# Reading a Binding Site on a Neprosin-Domain Protein

The target is a Neprosin PEP catalytic domain-containing protein from Paniceae, a tribe of grasses; the chain shown may be one domain of it. Every structure and every outcome here is computed, not measured, so whether any design really binds is unknown.

Target sequence: MVILQIAAAYAAGGPYHGASAAIPIWKVHVEPNEFSKNYLLIASPHERRFVPIKGKRPPDILNQIAVGMANDGGDKSHCLNHECGFIQTNNQFALGTAFSNESRAGGELDFVKVSLYRQTGPAVWWLSINDVAIGYFNSGMFAVPFVESFYHEMGGRVLNSMPGGKHTSTQMGSGMFPSAGLRNAASIVGYLAFNNNGGDLVDDPVNIIATSPKCYDAKDFGRDLNYPGIDVAYGGPGGPECDR

The site combines strands, including target residues Ile3 to Ile6 and Leu62 to Ala70, with loops around Ile25 to Glu31, Phe50 to Ile61 and Pro163 to Gly165. Greasy side chains dominate, but Lys37 and Arg57 add positive charge, and exposed backbone offers hydrogen bonds.

The binder is a 72-residue minibinder. Its first strand, Tyr9 to Phe15, pairs with target strands through backbone hydrogen bonds, and three helices cover the neighboring surface. This starting design is the first parent, the design each mutant is compared with.

Starting binder sequence: MKLSKDKNYLFTDQFGFSDDPDDKVNMLLILLARNRSHFESEEDYERVKQRVIEAFERGASFEDIEDIVYER

Modelled complex:
């Protein structure tokens, strides 16, 4: 079995017309057939909520779009670019190709700003990279209309391929825990949601999700005084210490 | 076109319905983690998580795996 590990922040609210954040650029160790992703995700449940209640099954329908930076140790990326119904309209940034810049712990930090935004009129989600619109998601790929988002998630995801739920040496983020701080741990910077009144307006409270906090964790750093939005640090080293 | 194995690359993912058993079970594990505060302890959360993983690796149906989560 392959297991998806998450350490991230999430906002459950809305209705939203999208989100933006700066995604950190880190290169970390990734085992063969695994991946490590730094991402912003937007989602909409069919019933407006996707929250399990003990003794009660959730709604079956989930629309989501994720964007970010990926490291992989091989050919195990799931769905990329046009395979996910993405229509590229601008070649200034090429999806699926490598970035040359990298962050260094205690040194220079590099980011790519991403924005997912739904236009008024046809329910079309646009992707912008560093404030340049590069394309949109084909609405025909969603089983039900993806009109608004009600759930946003930002942080790290790792695929582990070891049986029995064991962790591997695949790192998340920068390979450091969020306790190392915003300059050493990977961080999503300046998360903001677009409300349905046509603006980037709200930094709704976030909650933390970590599937294996001994291995990969996340921390809400709140608003930075110099930038609008919420900062979230996340990550972890992987390895056998995760399973103690 | 092959992706670079040793470099950061920009990606997008899009997801709607999935009938893939791995995707469905991983979504269930994520739901457990999002609702960790509903567990009596970290040990209880880890026990339920491990039961889900072991059931999937034995080839249990998704419905049987869901019962581990919702009938605990």
């Amino acid at each position: 079995m392959v297991i998806l590990q998450i350490a991230a922040a999430y906002a459950a609210g809305g209705p939203y017309h999208g989100a933006s954040a700066a995604i950190p650029i880190w290169k970390v160790h990734v085992e063969p057939n695994e991946f490590s992703k730094n991402y912003l995700l937007i989602a909409s449940p069919h019933e407006r909520r996707f929250v399990p209640i003990k003794g009660k099954r959730p709604p079956d329908i989930l629309n989501q779009i994720a964007v970010g930076m990926a490291n992989d140790g091989g050919d195990k990326s799931h769905c990329l670019n046009h395979e996910c119904g993405f229509i590229q309209t601008n070649n200034q940034f090429a999806l699926g190709t490598a970035f040359s810049n990298e962050s260094r712990a205690g040194g220079e930090l590099d980011f790519v700003k991403v924005s997912l935004y739904r236009q008024t009129g046809p329910a079309v989600w646009w992707l912008s990279i560093n404030d340049v619109a590069i394309g949109y998601f084909n609405s025909g790929m969603f089983a039900v209309p993806f009109v608004e988002s009600f759930y946003h998630e930002m942080g790290g995801r790792v695929l582990n391929s070891m049986p029995g739920g064991k962790h591997t040496s695949t790192q998340m983020g920068s390979g450091m825990f969020p306790s190392a701080g915003l300059r050493n741990a990977a961080s999503i910077v300046g998360y903001l949601a677009f409300n349905n009144n046509g603006g980037d307006l709200v930094d709704d409270p976030v909650n933390i999700i970590a599937t294996s906090p001994k291995c990969y964790d996340a921390k809400d750093f709140g608003r930075d005084l110099n930038y609008p939005g919420i900062d979230v640090a996340y990550g972890g080293p992987g390895g056998p210490e995760c399973d103690r | 076109m092959k992706l670079s194995k040793d470099k950061n690359y920009l990606f997008t993912d899009q997801f709607g319905f999935s009938d893939d058993p791995d995707d469905k079970v991983n979504m269930l594990l994520i739901l457990l983690a999002r609702n960790r505060s509903h567990f009596e302890s970290e040990e209880d959360y880890e026990r339920v998580k491990q039961r889900v993983i072991e059931a999937f690796e034995r080839g249990a149906s998704f419905e049987d795996i869901e019962d581990i989560v919702y009938e605990r």

## The helices and the strand's end

What happens when two polar residues of binder helix 2 change together, Q50L and E57T?

Prediction: the mutant is predicted to destabilize the complex, so the parent stays. In the parent, the side chains of binder Gln50 and Glu57 both hydrogen-bond to the backbone of target Gly164, and Glu57 also touches Met1 and Pro163. Leu50 has no steady contact, and Thr57 keeps only Met1. The lost polar bonds probably matter, though the pair cannot be separated.

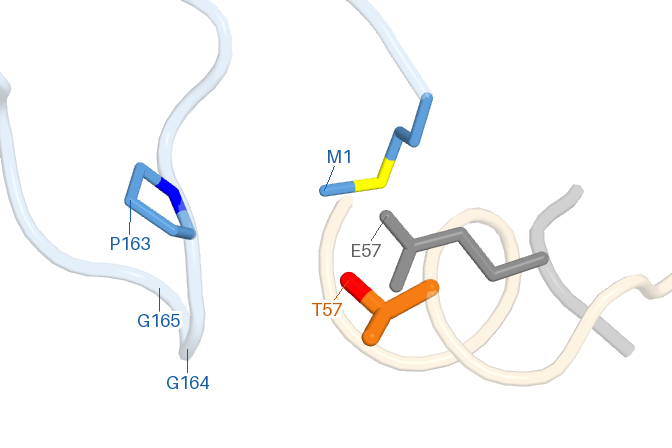
Close-up of E57T, with the old side chain gray, the new one orange and target residues Met1, Pro163, Gly164 and Gly165 blue. Throughout, dashed lines are the polar contacts of just the one model drawn; the discussion ignores those that don't recur across predictions.

Now take four replacements: N26I and I30L on binder helix 1, F56M on helix 2 and E66D on helix 3. Does the complex tolerate them?

Prediction: this mutant is predicted to destabilize the complex strongly, and the parent is kept. Binder Asn26 had bonded to the backbone of target Val2 and Leu4, Ile30 had met Ile6, Phe56 had covered Met1, and Glu66 had paired with target Arg57. The model no longer places the mutant reliably, so no new contacts can be read. Ile26 cannot replace Asn26's side-chain hydrogen bonds, a likely but unisolated cost.

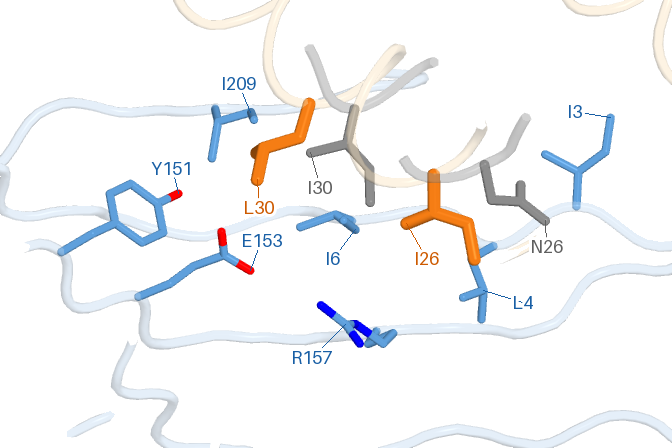
Close-up of N26I and I30L, with target residues Ile3, Leu4, Ile6, Tyr151, Glu153, Arg157 and Ile209.

How does the parent respond to F15H at the end of the binder strand plus R34E on helix 1?

Prediction: the pair is predicted to destabilize the complex, and the parent remains. His15 keeps the backbone pairing with target Gln64 but loses the side-chain contact Phe15 made there. Arg34 had touched target Tyr10 and Tyr151 and hydrogen-bonded to Tyr151; Glu34 reaches only Tyr10. Losing the Tyr151 bond is a plausible part of the cost.

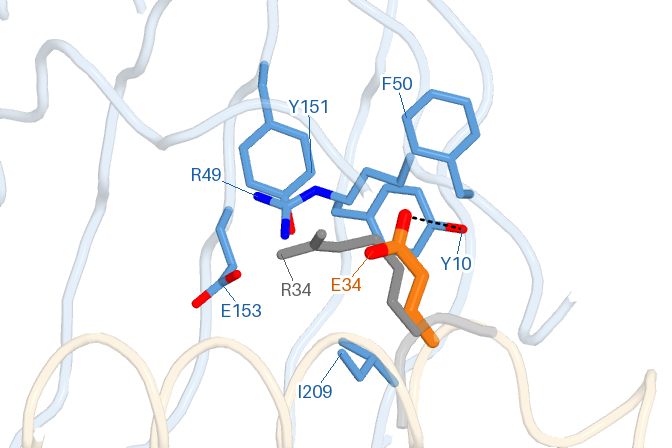
Close-up of R34E, with target residues Tyr10, Arg49, Phe50, Tyr151, Glu153 and Ile209.

Two helix 2 residues turn to phenylalanine, Y45F and I53F. Is more aromatic surface useful here?

Prediction: the mutant is predicted to destabilize the complex strongly, leaving the parent in place. Binder Tyr45 had hydrogen-bonded to the backbone of target Thr211, and Ile53 had nestled against Ile3, Gly164 and Gly165. No dependable placement emerges for the mutant. Phe45 lacks the hydroxyl, and Phe53 is bulkier than isoleucine; either could contribute.

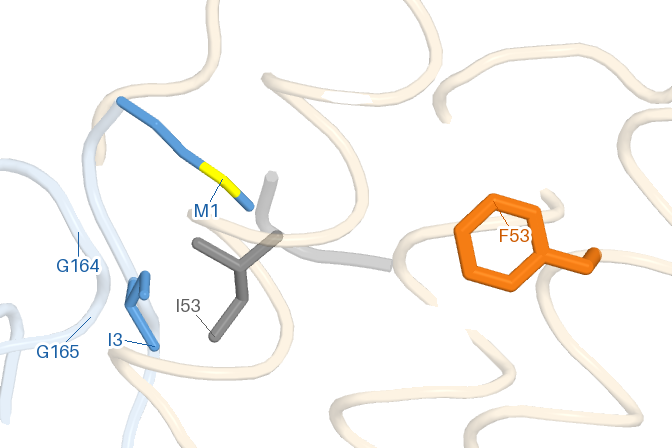
Close-up of I53F, laid onto the earlier design's pose, with target residues Met1, Ile3, Gly164 and Gly165.

## The strand and the helices together

What do Y9I on the strand, L31R on helix 1, K49S on helix 2 and D67E on helix 3 do as a set?

Prediction: they are predicted to leave the complex about as stable as before, and the parent is retained. Ile9 keeps its backbone pairing with target Ala70 and its contact with Gly96, but loses the hydrogen bond to Asp72. Ser49 gives up bonds to Thr211 and Ser212. Arg31, however, gains a salt bridge with target Asp60, which may offset those losses. Position 67 has no steady contact either way.

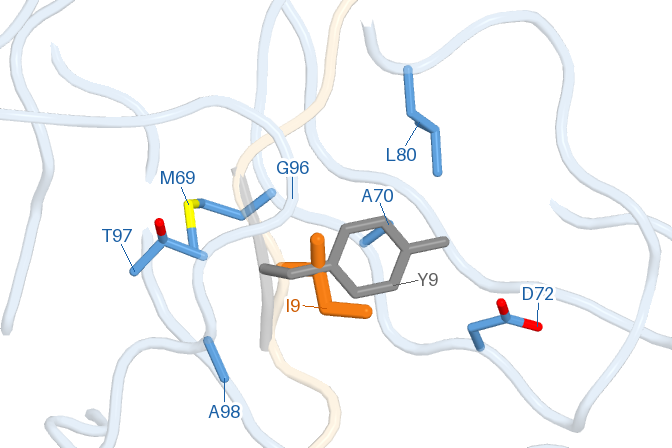
Close-up of Y9I, with target residues Met69, Ala70, Asp72, Leu80, Gly96, Thr97 and Ala98.

Can the strand accept a charge at Q14E while helix 2 takes E57V?

Prediction: the complex is predicted to be strongly destabilized, so the parent carries on. Binder Gln14 had sat among target Ile65, Cys84, Phe137 and Phe142 and bonded to the backbone of Met141; Glu14 only grazes Gln64 and Phe142. Val57 retains Met1 but loses Pro163 and the Gly164 bond. A negative charge probably suits these largely greasy surroundings poorly, although E57V may share the blame.

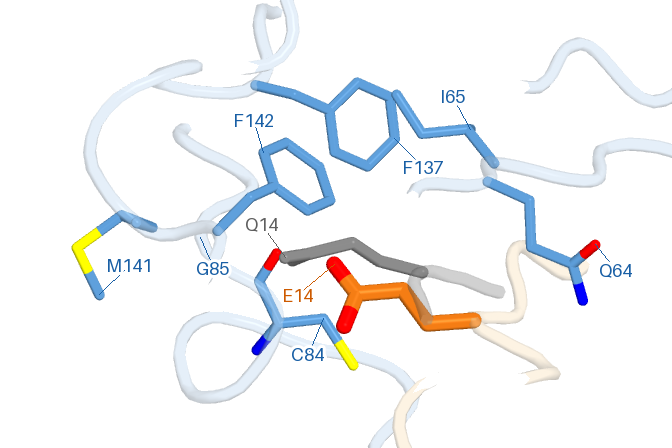
Close-up of Q14E, with target residues Gln64, Ile65, Cys84, Gly85, Phe137, Met141 and Phe142.

What follows from I30M on helix 1 and E66Q on helix 3?

Prediction: the mutant is predicted to destabilize the complex, and the parent holds its place. Met30 actually reaches more of the target, adding Leu4 and Thr211 to Ile6. Gln66 replaces a salt bridge to target Arg57 with a hydrogen bond that lacks the charge pairing. That loss may cost something, but the contacts do not fully explain the result.

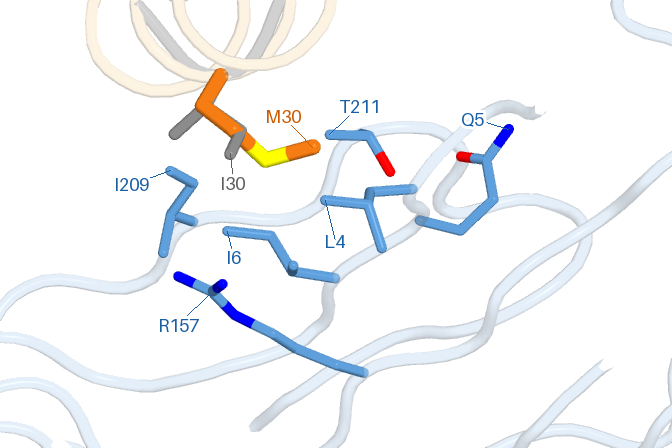
Close-up of I30M, with target residues Leu4, Gln5, Ile6, Arg157, Ile209 and Thr211.

Suppose both N26E on helix 1 and Y70E on helix 3 introduce acids. What then?

Prediction: together they are predicted to destabilize the complex strongly; the parent is unchanged. Glu26 touches target Leu4 but loses Asn26's bonds to the backbone of Val2 and Leu4. Tyr70 had lain against Pro52 and Pro58, whereas Glu70 merely skims Gly55 and Lys56. Trading an aromatic ring for a charge likely wastes the proline surface, though neither replacement is isolated.

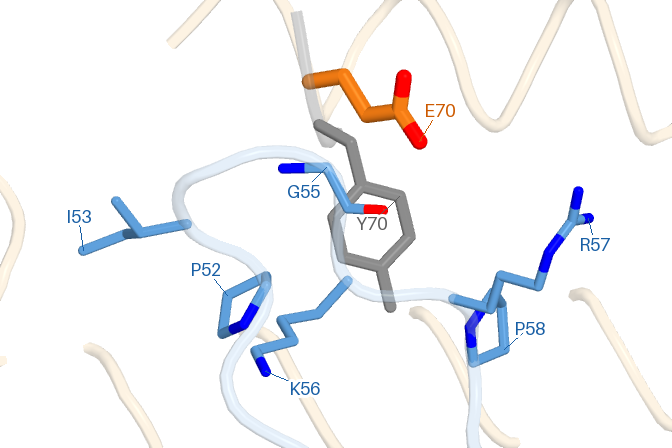
Close-up of Y70E, with target residues Pro52, Ile53, Gly55, Lys56, Arg57 and Pro58.

## The binding strand

Neighboring strand residues change in F11Y and T12V. Which way does the balance move?

Prediction: the mutant is predicted to stabilize the complex and becomes the new parent. Tyr11 keeps all of Phe11's contacts, from target Lys37 to the strand at Val67 to Ala70. Val12 keeps Val67 and Phe137 and adds Phe86 and Leu95. The extra greasy contact at position 12 is a reasonable explanation, but the two arrive together.

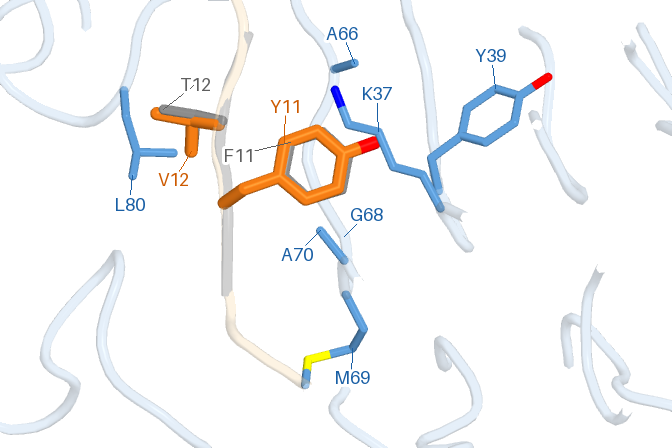
Close-up of F11Y and T12V, with target residues Lys37, Tyr39, Ala66, Gly68, Met69, Ala70 and Leu80.

Next come N8T, in the loop before the strand, and D13L within it. Does the new parent gain from them?

Prediction: the pair is predicted to destabilize the complex, so that parent stays. Thr8 reproduces Asn8's contacts, including hydrogen bonds to target Asn71 and to the backbone of Trp26. Leu13 keeps the backbone pairing with Ala66 but loses Asp13's salt bridge to Lys37. The missing charge partner is the likelier cost.

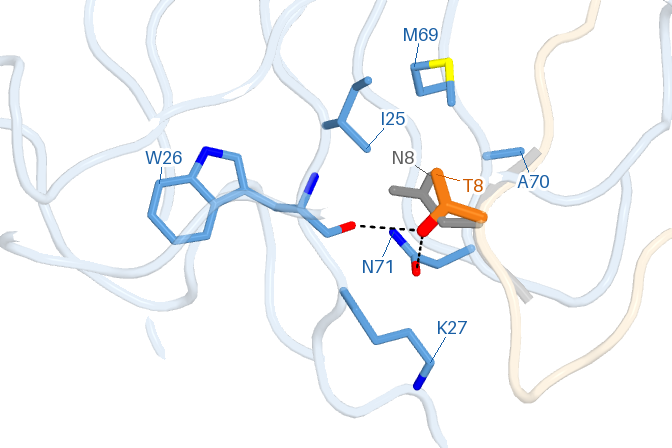
Close-up of N8T, with target residues Ile25, Trp26, Lys27, Met69, Ala70 and Asn71.

Position 13 changes again as D13Q, now with F56R on helix 2. What is the effect?

Prediction: this mutant is predicted to stabilize the complex and is carried forward as the parent. Gln13 swaps the salt bridge with target Lys37 for a hydrogen bond, bonds to the backbone of Cys79, and touches Leu80 and Cys84. Arg56 still covers Met1. Gln13's wider polar reach may help, but F56R is not ruled out as a contributor.

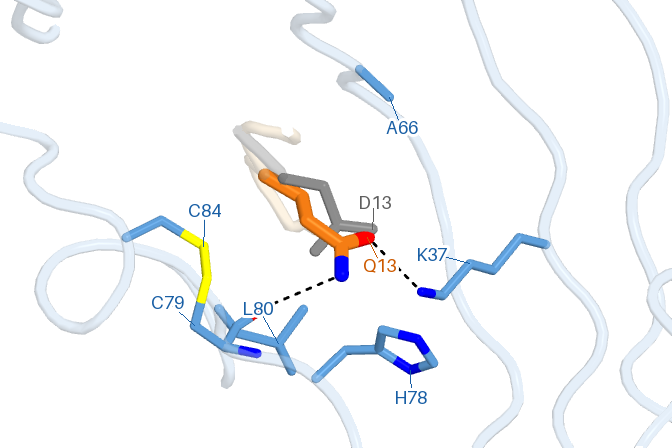
Close-up of D13Q, with target residues Lys37, Ala66, His78, Cys79, Leu80 and Cys84.

Would a larger ring at F15W, paired with I53L on helix 2, improve the fit?

Prediction: the combination is predicted to destabilize the complex strongly, and the parent stands. Trp15 keeps Gln64 and adds target Leu41. Leu53, by contrast, only brushes Ile3, where Ile53 had also met Met1, Gly164 and Gly165. That lost contact may outweigh the gain, although the edits are not tested apart.

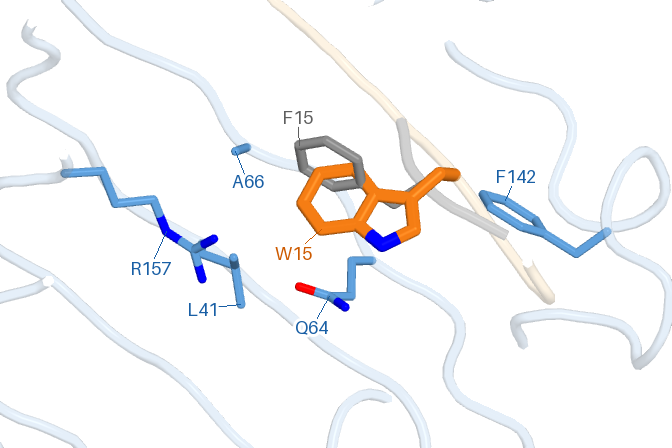
Close-up of F15W, with target residues Leu41, Gln64, Ala66, Phe142 and Arg157.

What if the strand returns to phenylalanine through Y11F, alongside K7E in the leading loop and P21L and N35H on helix 1?

Prediction: stability is predicted to stay about the same, and the parent is not replaced. Phe11 matches every contact of Tyr11, which suggests the hydroxyl matters little. Glu7 still lightly meets target Ala70 and Asn71, position 21 has no steady contact, and His35 loses Phe50.

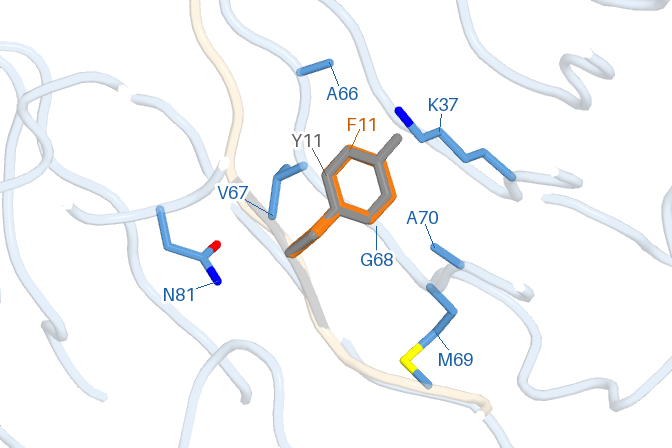
Close-up of Y11F, with target residues Lys37, Ala66, Val67, Gly68, Met69, Ala70 and Asn81.

## The leading loop and its partners

The binder's first loop takes L3Y and S4P, while F17P follows the strand and E42D sits on helix 2. What changes?

Prediction: the mutant is predicted to stabilize the complex and becomes the parent. Leu3 and Ser4 had no steady contacts in the previous parent. Tyr3 now lies against target Gly73, Gly74, Leu80 and Gly96 and hydrogen-bonds to Glu83; Pro4 touches Thr97 and Ala98 and pairs by backbone with Gly73. Pro17 contacts Leu62, while Asp42 makes no steady contact. The new loop contacts plausibly drive the gain, as a group.

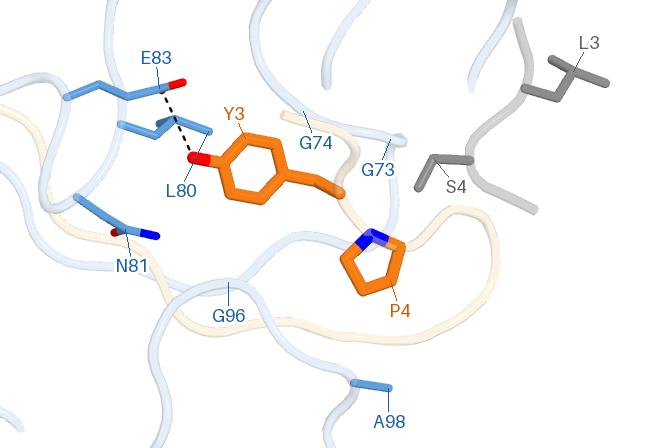
Close-up of L3Y and S4P, with the old binder laid onto the new pose and target residues Gly73, Gly74, Leu80, Asn81, Glu83, Gly96 and Ala98.

How much survives when Y3M, L10T, F15M and E57R enter together?

Prediction: the mutant is predicted to destabilize the complex, and the parent is kept. Met3 has no steady contact, losing everything Tyr3 made. Thr10 loses target Val112 but retains Met69, Phe93 and Phe99. Met15 preserves the Gln64 contacts, while binder Arg57 forfeits Glu57's bonds to the backbone of target Met1 and Gly164. Losses at 3 and 57 are the most visible, but their shares are unknown.

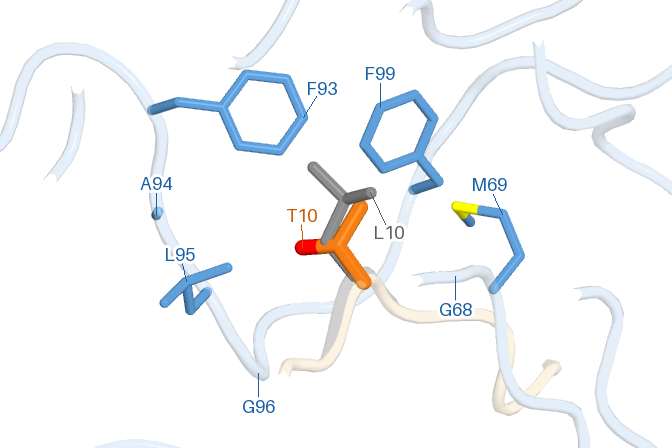
Close-up of L10T, with target residues Gly68, Met69, Phe93, Ala94, Leu95, Gly96 and Phe99.

What do D6Q in the loop, F15E on the strand, R36N on helix 1 and E66N on helix 3 do to that parent?

Prediction: they are predicted to destabilize the complex strongly, so the parent remains. Gln6 finds new bonds to the backbone of target Val28 and Val30. Glu15 keeps only backbone pairing with Gln64, Asn36 loses Ala210 and Pro213, and Asn66 loses the salt bridge to target Arg57. Several anchors weaken at once, probably more than Gln6 repays.

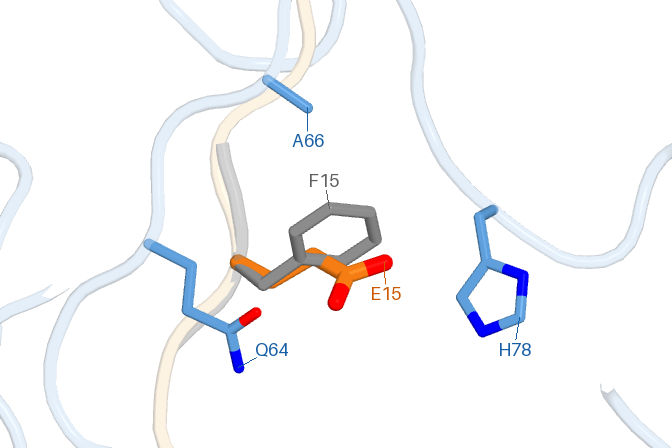
Close-up of F15E, with target residues Gln64, Ala66 and His78.

## The best design and what the site wants

The overall best is the parent carrying L3Y, S4P, F11Y, T12V, D13Q, F17P, E42D and F56R. It is predicted to stabilize the complex by a large margin over the starting design.

Final binder sequence: MKYPKDKNYLYVQQFGPSDDPDDKVNMLLILLARNRSHFESDEDYERVKQRVIEARERGASFEDIEDIVYER

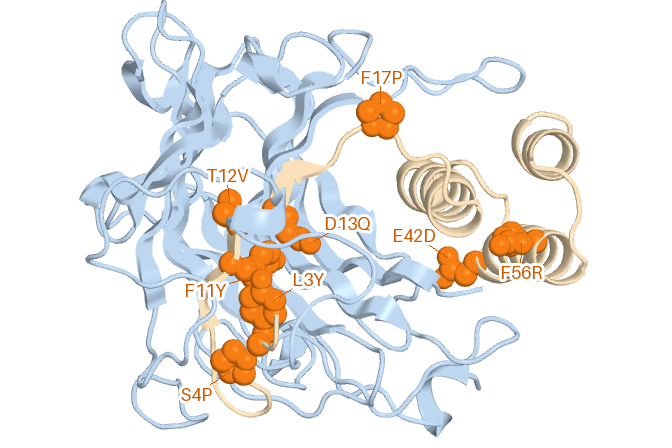
The whole final complex, with the target pale blue, the binder pale orange and the side chains that differ from the start shown as orange spheres.

The predictions favor a binder strand that pairs with target residues Gln64 to Ala70. An aromatic at 11 seems to serve about equally well as Phe or Tyr, valine at 12 suits the greasy surface, and glutamine at 13 offers polar reach toward Lys37 and Cys79. Position 14 seems to want an uncharged side chain. In the leading loop, Tyr3 and Pro4 make contacts that Leu3 and Ser4 lack in the design they replace.

On the helices, the predictions favor keeping Asn26 and Glu57 for their bonds to target backbone, Ile53 for its compact greasy contact, Glu66 for target Arg57, and Tyr70 for the prolines. Every replacement tried at these positions belongs to a less stable predicted complex, but always alongside other edits, so each lesson is tentative. The choices to avoid are acids against greasy surface and swaps that abandon a hydrogen bond or salt bridge without a new partner.